The surface covered by this antibody Fv lay mostly on loops of its target, a copper-binding protein, with a short piece of helix and a little strand alongside.

Target sequence: MLRSAGLGLAGAVAGCSGSSNGDGSGGETSGDGWAGGTNVAMTDSLKFEPETLTVNVGDTVTWKTVDSVAHSVTAYEEKLPDGAAYFASGGFDSESAARGAYPEGSVGADETYSHTFETAGEFPYFCIPHESGMRGTIVVE

Starting design: VH: QVQLQESGPGLVKPSQTLSLTCSFSGFSLATDPVIKGWIRQPSGKGLEWLAYISYRDITNYNPSLKSRLTISKDTSKNQVSLKITSVTAADTAVYFCARLKQIFFDYWGQGTLVTVSS VL: DIQMTQSTSSLSASVGDRVTITCRASQRIHNALAWYQQKPGKAVKLLIYYADDLESGVPSRFSGSGSGTDYTLTISSLQQEDFATYFCQQGLSRPWTFGQGTKLEIK

In silico complex, binder last:
């Protein structure tokens, strides 16, 4: 009898339920549900969610700081595909310029940064103040 | 080789505007992506961050003083300036300029004392 | 605003002593913490950044540790030139805030 097992839980809270469906780094993004599609959430767990995102050539990826801690989006310049445009939040043309100018280019709560990927390949990137644990990859096909 | 030096009025009367200047050597505000800030220390008290300005002229202010602060930069003189309007005795402090390295201040000037007194 | 608390305002020690200075943040700051040294009439000096990284040119007797809300500066063998006031600063969130300072005095 009993209990509310079917009440409101189950699958409805599947992303949040007791089946360890949470992300290993702090569960699913619970802010405004930003992660998914061509969107990446930047969280107070100091993570990009999803950590790896696959998109098509010509797609625009949008990063949003979904919680309170500010972050940045900064490409690893030497790891980009040949001929690819560099990208960094704040609009810097190189990794050294982005690192040297931080906190210029930080993406604050509810703010966004977008980049359109015109070259196929793998695009590893990081958050400047949180680099040791906050890295991601955009895979462009 | 990086050196920062503050210059200020020493004494300011209440309700006036306090103006401070920081001069730099060892790099160029025109070409180097360097951020400069101002910190103050009232006598016998802790440090209080006031403002910074980026090489692209993005400004940030401590919200508690934001309505009274203006930070600006003159790249031709290699200088950064801070103004504080409507000063009171609570604005008496040693004022430091400093270079911002990401989220920490890696070079500081020696400070300049400003006293607000009738 | 994130408050930074240094519970000890002054500390007496002798040359050669091992000294620890503590700093507590009002919330987790994810190692976004620096330690500074201030001597009268001199420019403030950055010692430690990101909680445990030693700034270039700072003697190796200085070290930082901690995580979450609790952070520590350690001087392994105190030298005459280390008598100063020490401040912590959080860099996680603006306004960036400082501890009130710990003055290290000769015993």
């Amino acid at each position: 009898m009993l209990r509310s097992a079917g009440l409101g839980l189950a699958g409805a809270v599947a992303g949040c339920s007791g089946s360890s469906n949470g992300d290993g780094s702090g569960g699913e993004t619970s802010g405004d549900g930003w992660a998914g599609g061509t969107n990446v959430a930047m969280t107070d767990s100091l993570k990009f969610e999803p950590e790896t995102l696959t998109v098509n050539v010509g797609d625009t990826v949008t990063w949003k700081t979904v919680d309170s801690v500010a972050h940045s989006v900064t490409a690893y310049e030497e790891k980009l595909p040949d001929g690819a445009a560099y990208f960094a939040s704040g609009g810097f043309d190189s990794e050294s310029a982005a690192r040297g100018a931080y906190p210029e280019g930080s993406v604050g709560a509810d703010e966004t940064y977008s980049h359109t990927f015109e070259t196929a390949g793998e695009f590893p990137y990081f958050c400047i103040p949180h680099e040791s644990g906050m890295r991601g990859t955009i895979v462009v096909e | 080789q990086v050196q920062l030096q503050e210059s200020g009025p020493g004494l300011v009367k209440p309700s006036q505007t306090l103006s401070l200047t920081c001069s730099f050597s060892g790099f160029s505000l025109a070409t180097d992506p360097v951020i400069k800030g101002w910190i103050r220390q009232p006598s016998g008290k802790g440090l209080e961050w006031l403002a910074y300005i980026s090489y692209r002229d993005i400004t940030n202010y401590n919200p508690s003083l934001k309505s009274r602060l203006t930070i600006s930069k003159d790249t031709s003189k290699n200088q950064v300036s801070l103004k504080i309007t409507s000063v009171t005795a609570a604005d008496t402090a040693v004022y430091f300029c400093a270079r911002l390295k990401q989220i920490f201040f890696d070079y500081w000037g020696q400070g300049t004392l400003v006293t607000v007194s009738s | 605003d994130i408050q930074m608390t240094q519970s000890t305002s002054s500390l007496s020690a002798s040359v050669g002593d091992r000294v620890t200075i503590t700093c507590r943040a009002s919330q987790r700051i994810h190692n976004a913490l620096a330690w500074y040294q201030q001597k009268p009439g001199k420019a403030v000096k950055l010692l430690i950044y990101y909680a445990d990284d030693l700034e270039s040119g700072v003697p190796s007797r200085f070290s930082g540790s901690g995580s979450g809300t609790d952070y520590t500066l350690t001087i392994s063998s105190l030298q005459q030139e280390d008598f100063a006031t020490y401040f912590c600063q959080q860099g996680l969130s603006r306004p960036w805030t400082f501890g009130q300072g710990t003055k290290l005095e000769i015993k």

All structures and binding outcomes here were predicted by computer, and none was measured. Numbering runs sequentially along each chain rather than following an antibody scheme.

In trial 1, heavy-chain Y52F reduced predicted target engagement relative to the starting design. The tyrosine, in CDR-H2, had rested against target P103, and without its hydroxyl the complex could not be placed reliably. That packing contact alone did not explain why phenylalanine would not do.

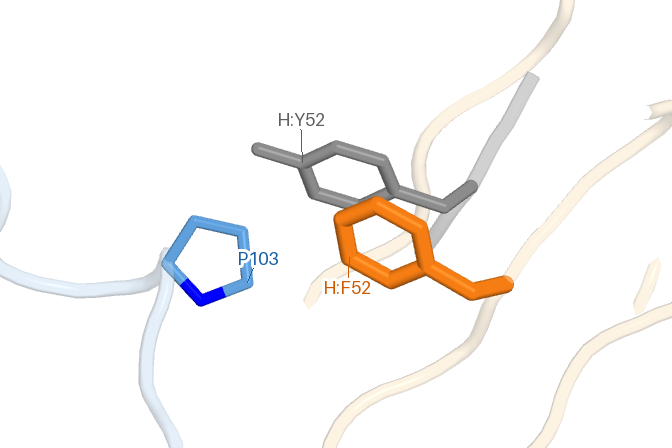
Heavy-chain Y52F beside target P103, with the old side chain gray, the new one orange and the target blue. Only one of the repeated predictions is pictured each time, with dashes for its possible hydrogen bonds; the text follows the consensus of the predictions, so the two can differ.

With heavy-chain I35S, in trial 2, recognition of the target was predicted to improve greatly. The CDR-H1 isoleucine had packed against target A101, whereas serine met P103. Heavy-chain P33 took over A101, heavy-chain Q102 gained a hydrogen bond to the target's R99 backbone, and light-chain L92 reached target L46. The smaller residue probably let the surrounding loops settle closer. The edit was carried forward.

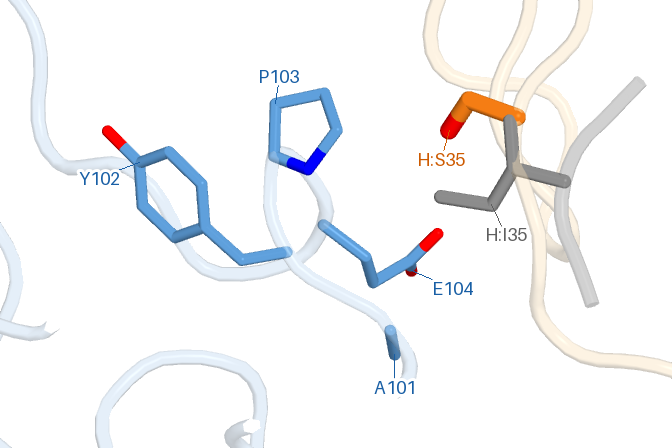
Heavy-chain I35S with target A101, Y102, P103 and E104.

For the heavy-chain R56L variant of trial 3, computed binding strength shrank sharply. This CDR-H2 arginine had formed a salt bridge with target E104, hydrogen-bonded to the G90 backbone and lain against F92 and E104, with a backbone hydrogen bond to E104 besides. Leucine offered neither charge nor side-chain donors, a likely reason that no dependable pose emerged.

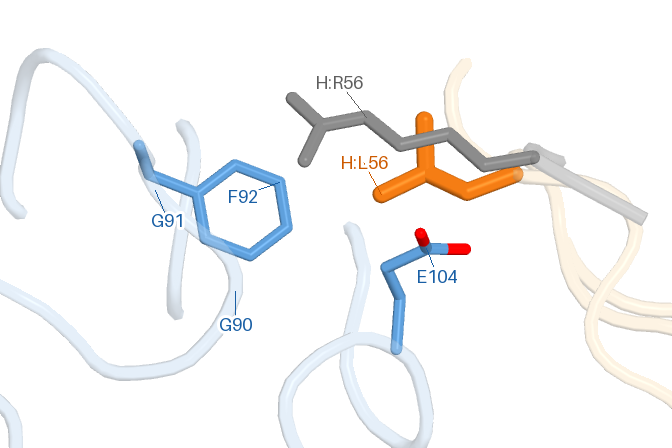
Heavy-chain R56L laid onto the earlier pose, with target G90, G91, F92 and E104.

Trial 4, light-chain Y50F, left modelled engagement far below that of the best design so far. Either ring at this CDR-L2 position contacted target P129, but the pose shifted. Heavy-chain P33 moved from target A101 to A97, and heavy-chain S35 traded target P103 for a backbone hydrogen bond with G100. Heavy-chain I58 picked up target E104, while heavy-chain Q102 lost its bond to target R99. The cost seemed to lie in this rearrangement, though why removing a hydroxyl provoked it was unclear.

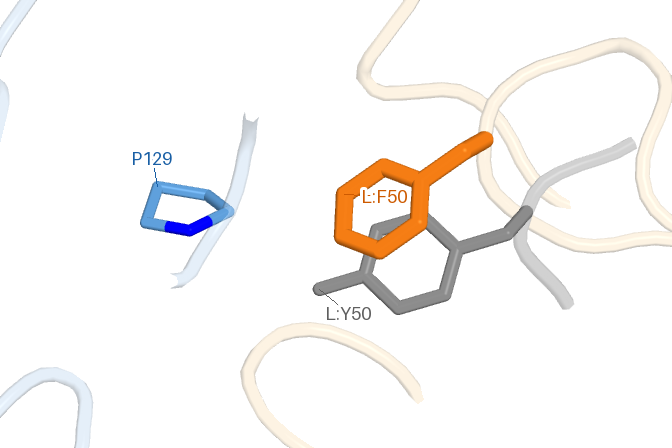
Light-chain Y50F next to target P129.

When heavy-chain Q102R was made in trial 5, predicted recognition deteriorated badly. The CDR-H3 glutamine had fitted against target Y102 and I128 while hydrogen-bonding to the backbones of R99 and Y102. With arginine the binding mode became uncertain, perhaps because a longer, charged side chain could not keep that geometry.

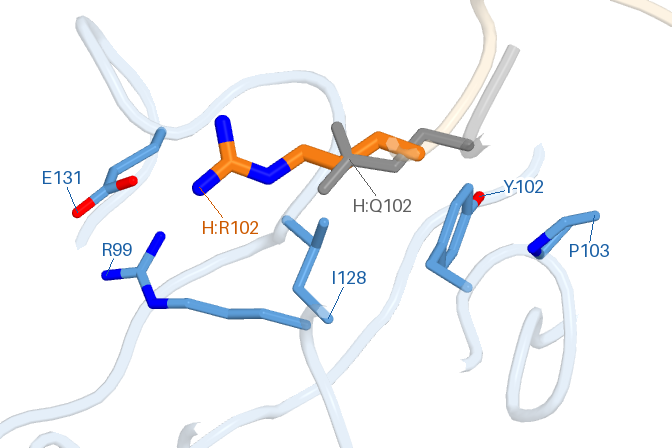
Heavy-chain Q102R among target R99, Y102, P103, I128 and E131.

For heavy-chain R56E, trial 6, the expected strength of binding fell steeply. The edit put a carboxylate where arginine had paired with target E104 and donated a hydrogen bond to G90. Attraction presumably became repulsion, and no convincing complex was obtained.

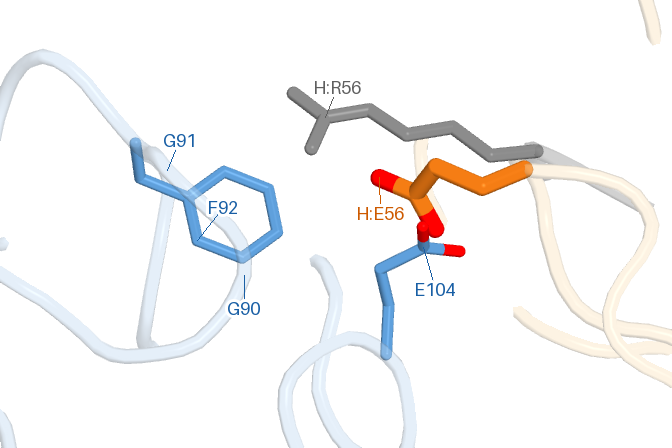
Heavy-chain R56E superimposed on the earlier pose, near target G90, G91, F92 and E104.

The effect of heavy-chain Y52M in trial 7 was a large drop in predicted engagement. Flexible methionine replaced the ring that had lain on target P103, and the Fv's placement became doubtful. Aromatic faces pack well against proline, which may be why losing the ring cost more than losing only the hydroxyl.

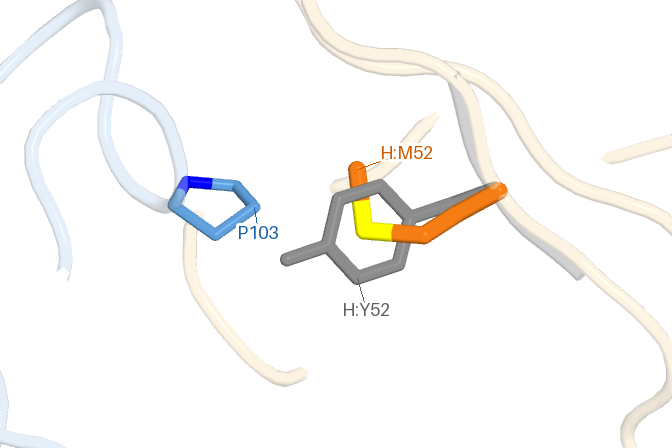
Heavy-chain Y52M laid onto the earlier pose beside target P103.

With heavy-chain R56Y, in trial 8, recognition was expected to deteriorate severely. Tyrosine might in principle have packed against target F92, but it could not form the salt bridge to E104, and no trustworthy pose resulted. Bulk and a hydroxyl were apparently no substitute for the guanidinium group.

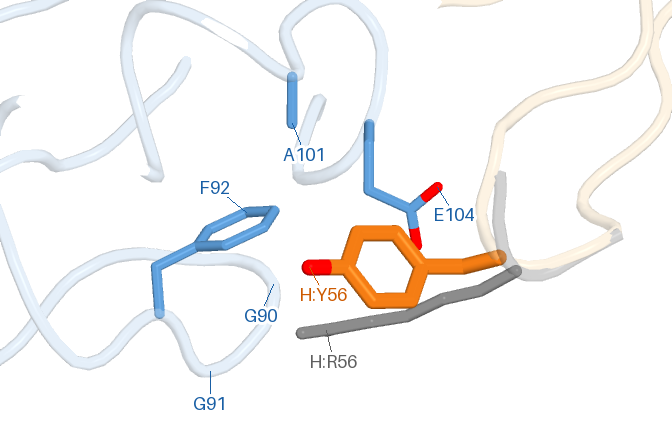
Heavy-chain R56Y overlaid on the earlier pose, with target G90, G91, F92, A101 and E104.

For the heavy-chain V34Y variant of trial 9, modelled binding weakened. Both valine and tyrosine only grazed target G100, but their CDR-H1 neighbours suffered: heavy-chain P33 lost target A101, and heavy-chain S35 lost target P103. The rigid ring may have nudged the loop out of position.

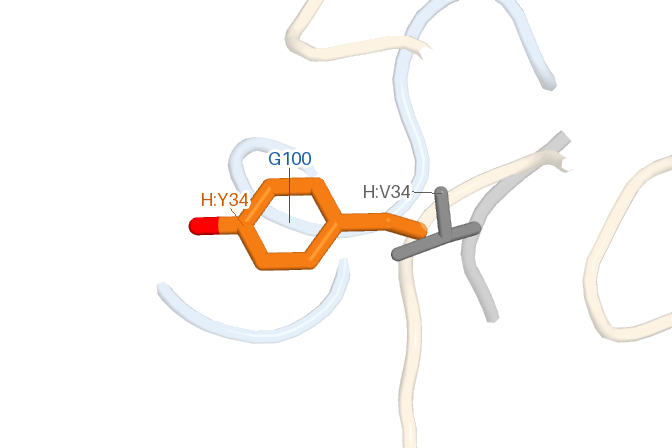
Heavy-chain V34Y near target G100.

In trial 10, light-chain Y50N lowered computed engagement relative to the best design so far. Tyrosine had leaned on target P129, whereas asparagine made no consistent contact with the target. It was probably too short and polar to cover the proline.

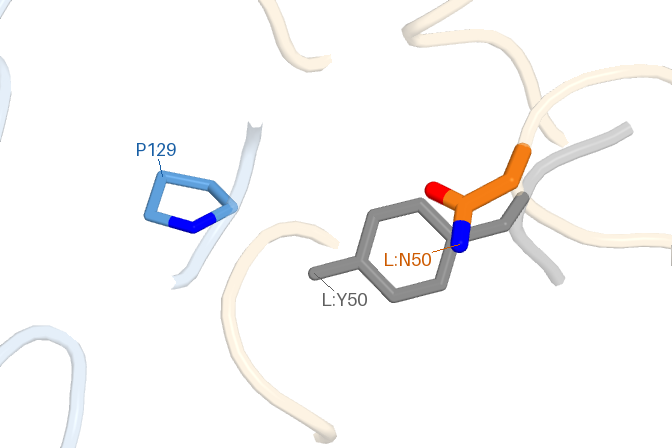
Light-chain Y50N with target P129.

Once light-chain H30K was introduced in trial 11, predicted recognition became much worse. The CDR-L1 histidine had sat against target L46, and with lysine the complex could not be modelled with confidence. A flat ring plausibly suited that hydrophobic side chain better than a flexible, charged one.

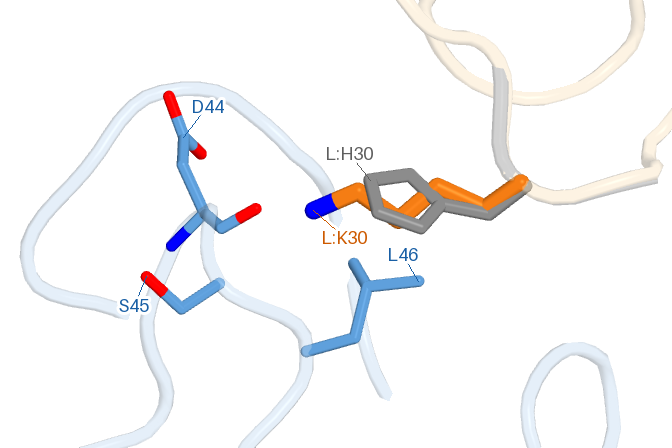
Light-chain H30K laid onto the earlier pose, with target D44, S45 and L46.

For light-chain S93I, trial 12, the predicted strength of binding grew. Serine at this CDR-L3 position had held no lasting contact with the target, but isoleucine packed against target V69. Pairing branched aliphatic side chains likely buried more nonpolar surface. The edit joined heavy-chain I35S in the best design so far.

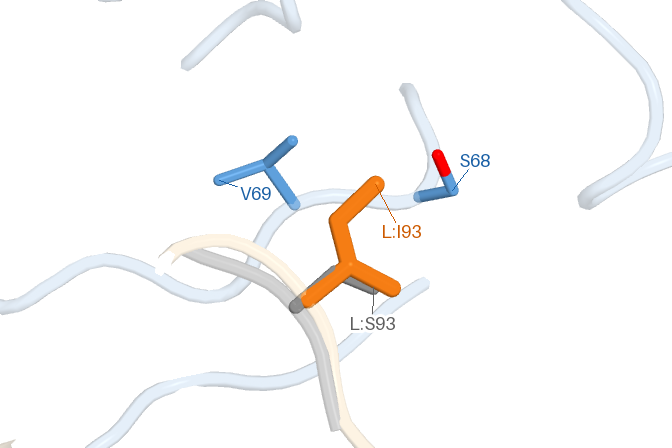
Light-chain S93I with target S68 and V69, the old binder laid onto the new pose.

Heavy-chain V34R, in trial 13, improved modelled engagement over the best design so far. Arginine, like valine, merely brushed target G100, and heavy-chain Q102 lost its backbone hydrogen bond with target Y102, so the contacts did not account for the gain. Unlike tyrosine earlier, arginine did leave the neighbouring CDR-H1 packing intact. The edit was kept.

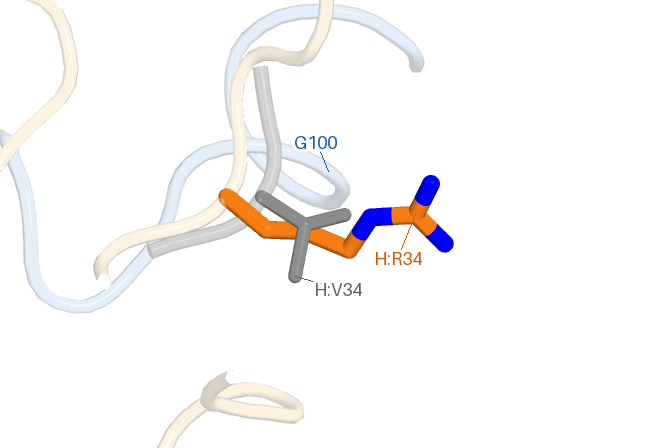
Heavy-chain V34R near target G100.

With light-chain H30W, in trial 14, recognition was predicted to continue essentially unaltered. Tryptophan retained the contact with target L46 and added S45, consistent with a ring being welcome here, but the extra surface brought no evident benefit. Histidine stayed.

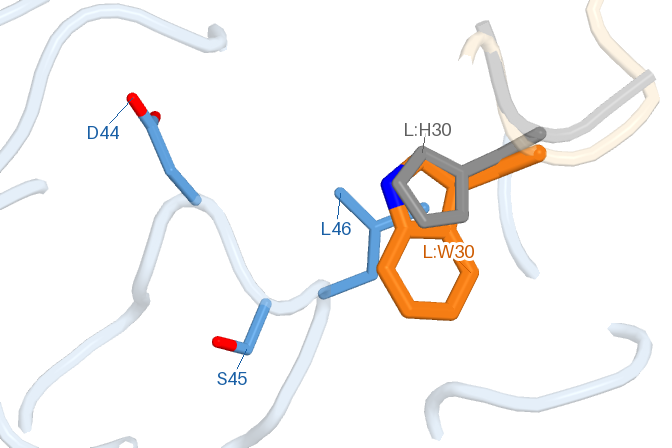
Light-chain H30W with target D44, S45 and L46.

The best design overall combined heavy-chain V34R and I35S with light-chain S93I. Its interface was modelled with confidence, and its predicted binding was far better than that of the start.

Final design: VH: QVQLQESGPGLVKPSQTLSLTCSFSGFSLATDPRSKGWIRQPSGKGLEWLAYISYRDITNYNPSLKSRLTISKDTSKNQVSLKITSVTAADTAVYFCARLKQIFFDYWGQGTLVTVSS VL: DIQMTQSTSSLSASVGDRVTITCRASQRIHNALAWYQQKPGKAVKLLIYYADDLESGVPSRFSGSGSGTDYTLTISSLQQEDFATYFCQQGLIRPWTFGQGTKLEIK

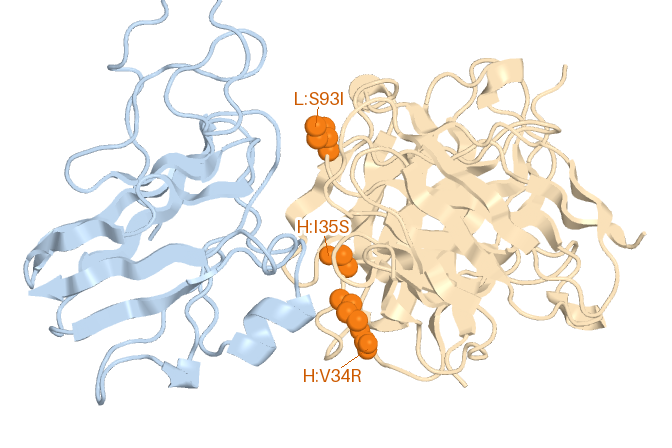
The final complex, with the target pale blue, the binder pale orange and the side chains that differ from the start as orange spheres.

Taken together, the predictions favored a heavy chain fitted closely around the target stretch from R99 to E104. They called for arginine at heavy-chain 56 to engage target E104 and the G90 backbone, and for glutamine at heavy-chain 102 to bond to the target's R99 backbone and lie against Y102 and I128. Target P103 was best served by tyrosine at heavy-chain 52 and a small serine at heavy-chain 35. At heavy-chain 34 arginine was preferred, for reasons the contacts left open.

On the light chain, the predictions favored covering the target's nonpolar side chains: tyrosine at light-chain 50 for P129, isoleucine at light-chain 93 for V69, and histidine or tryptophan at light-chain 30 for L46. They argued against neutral or acidic replacements for heavy-chain R56, a positive charge at heavy-chain 102 or light-chain 30, isoleucine's bulk at heavy-chain 35, tyrosine at heavy-chain 34, and removing even the hydroxyl from heavy-chain Y52 or light-chain Y50.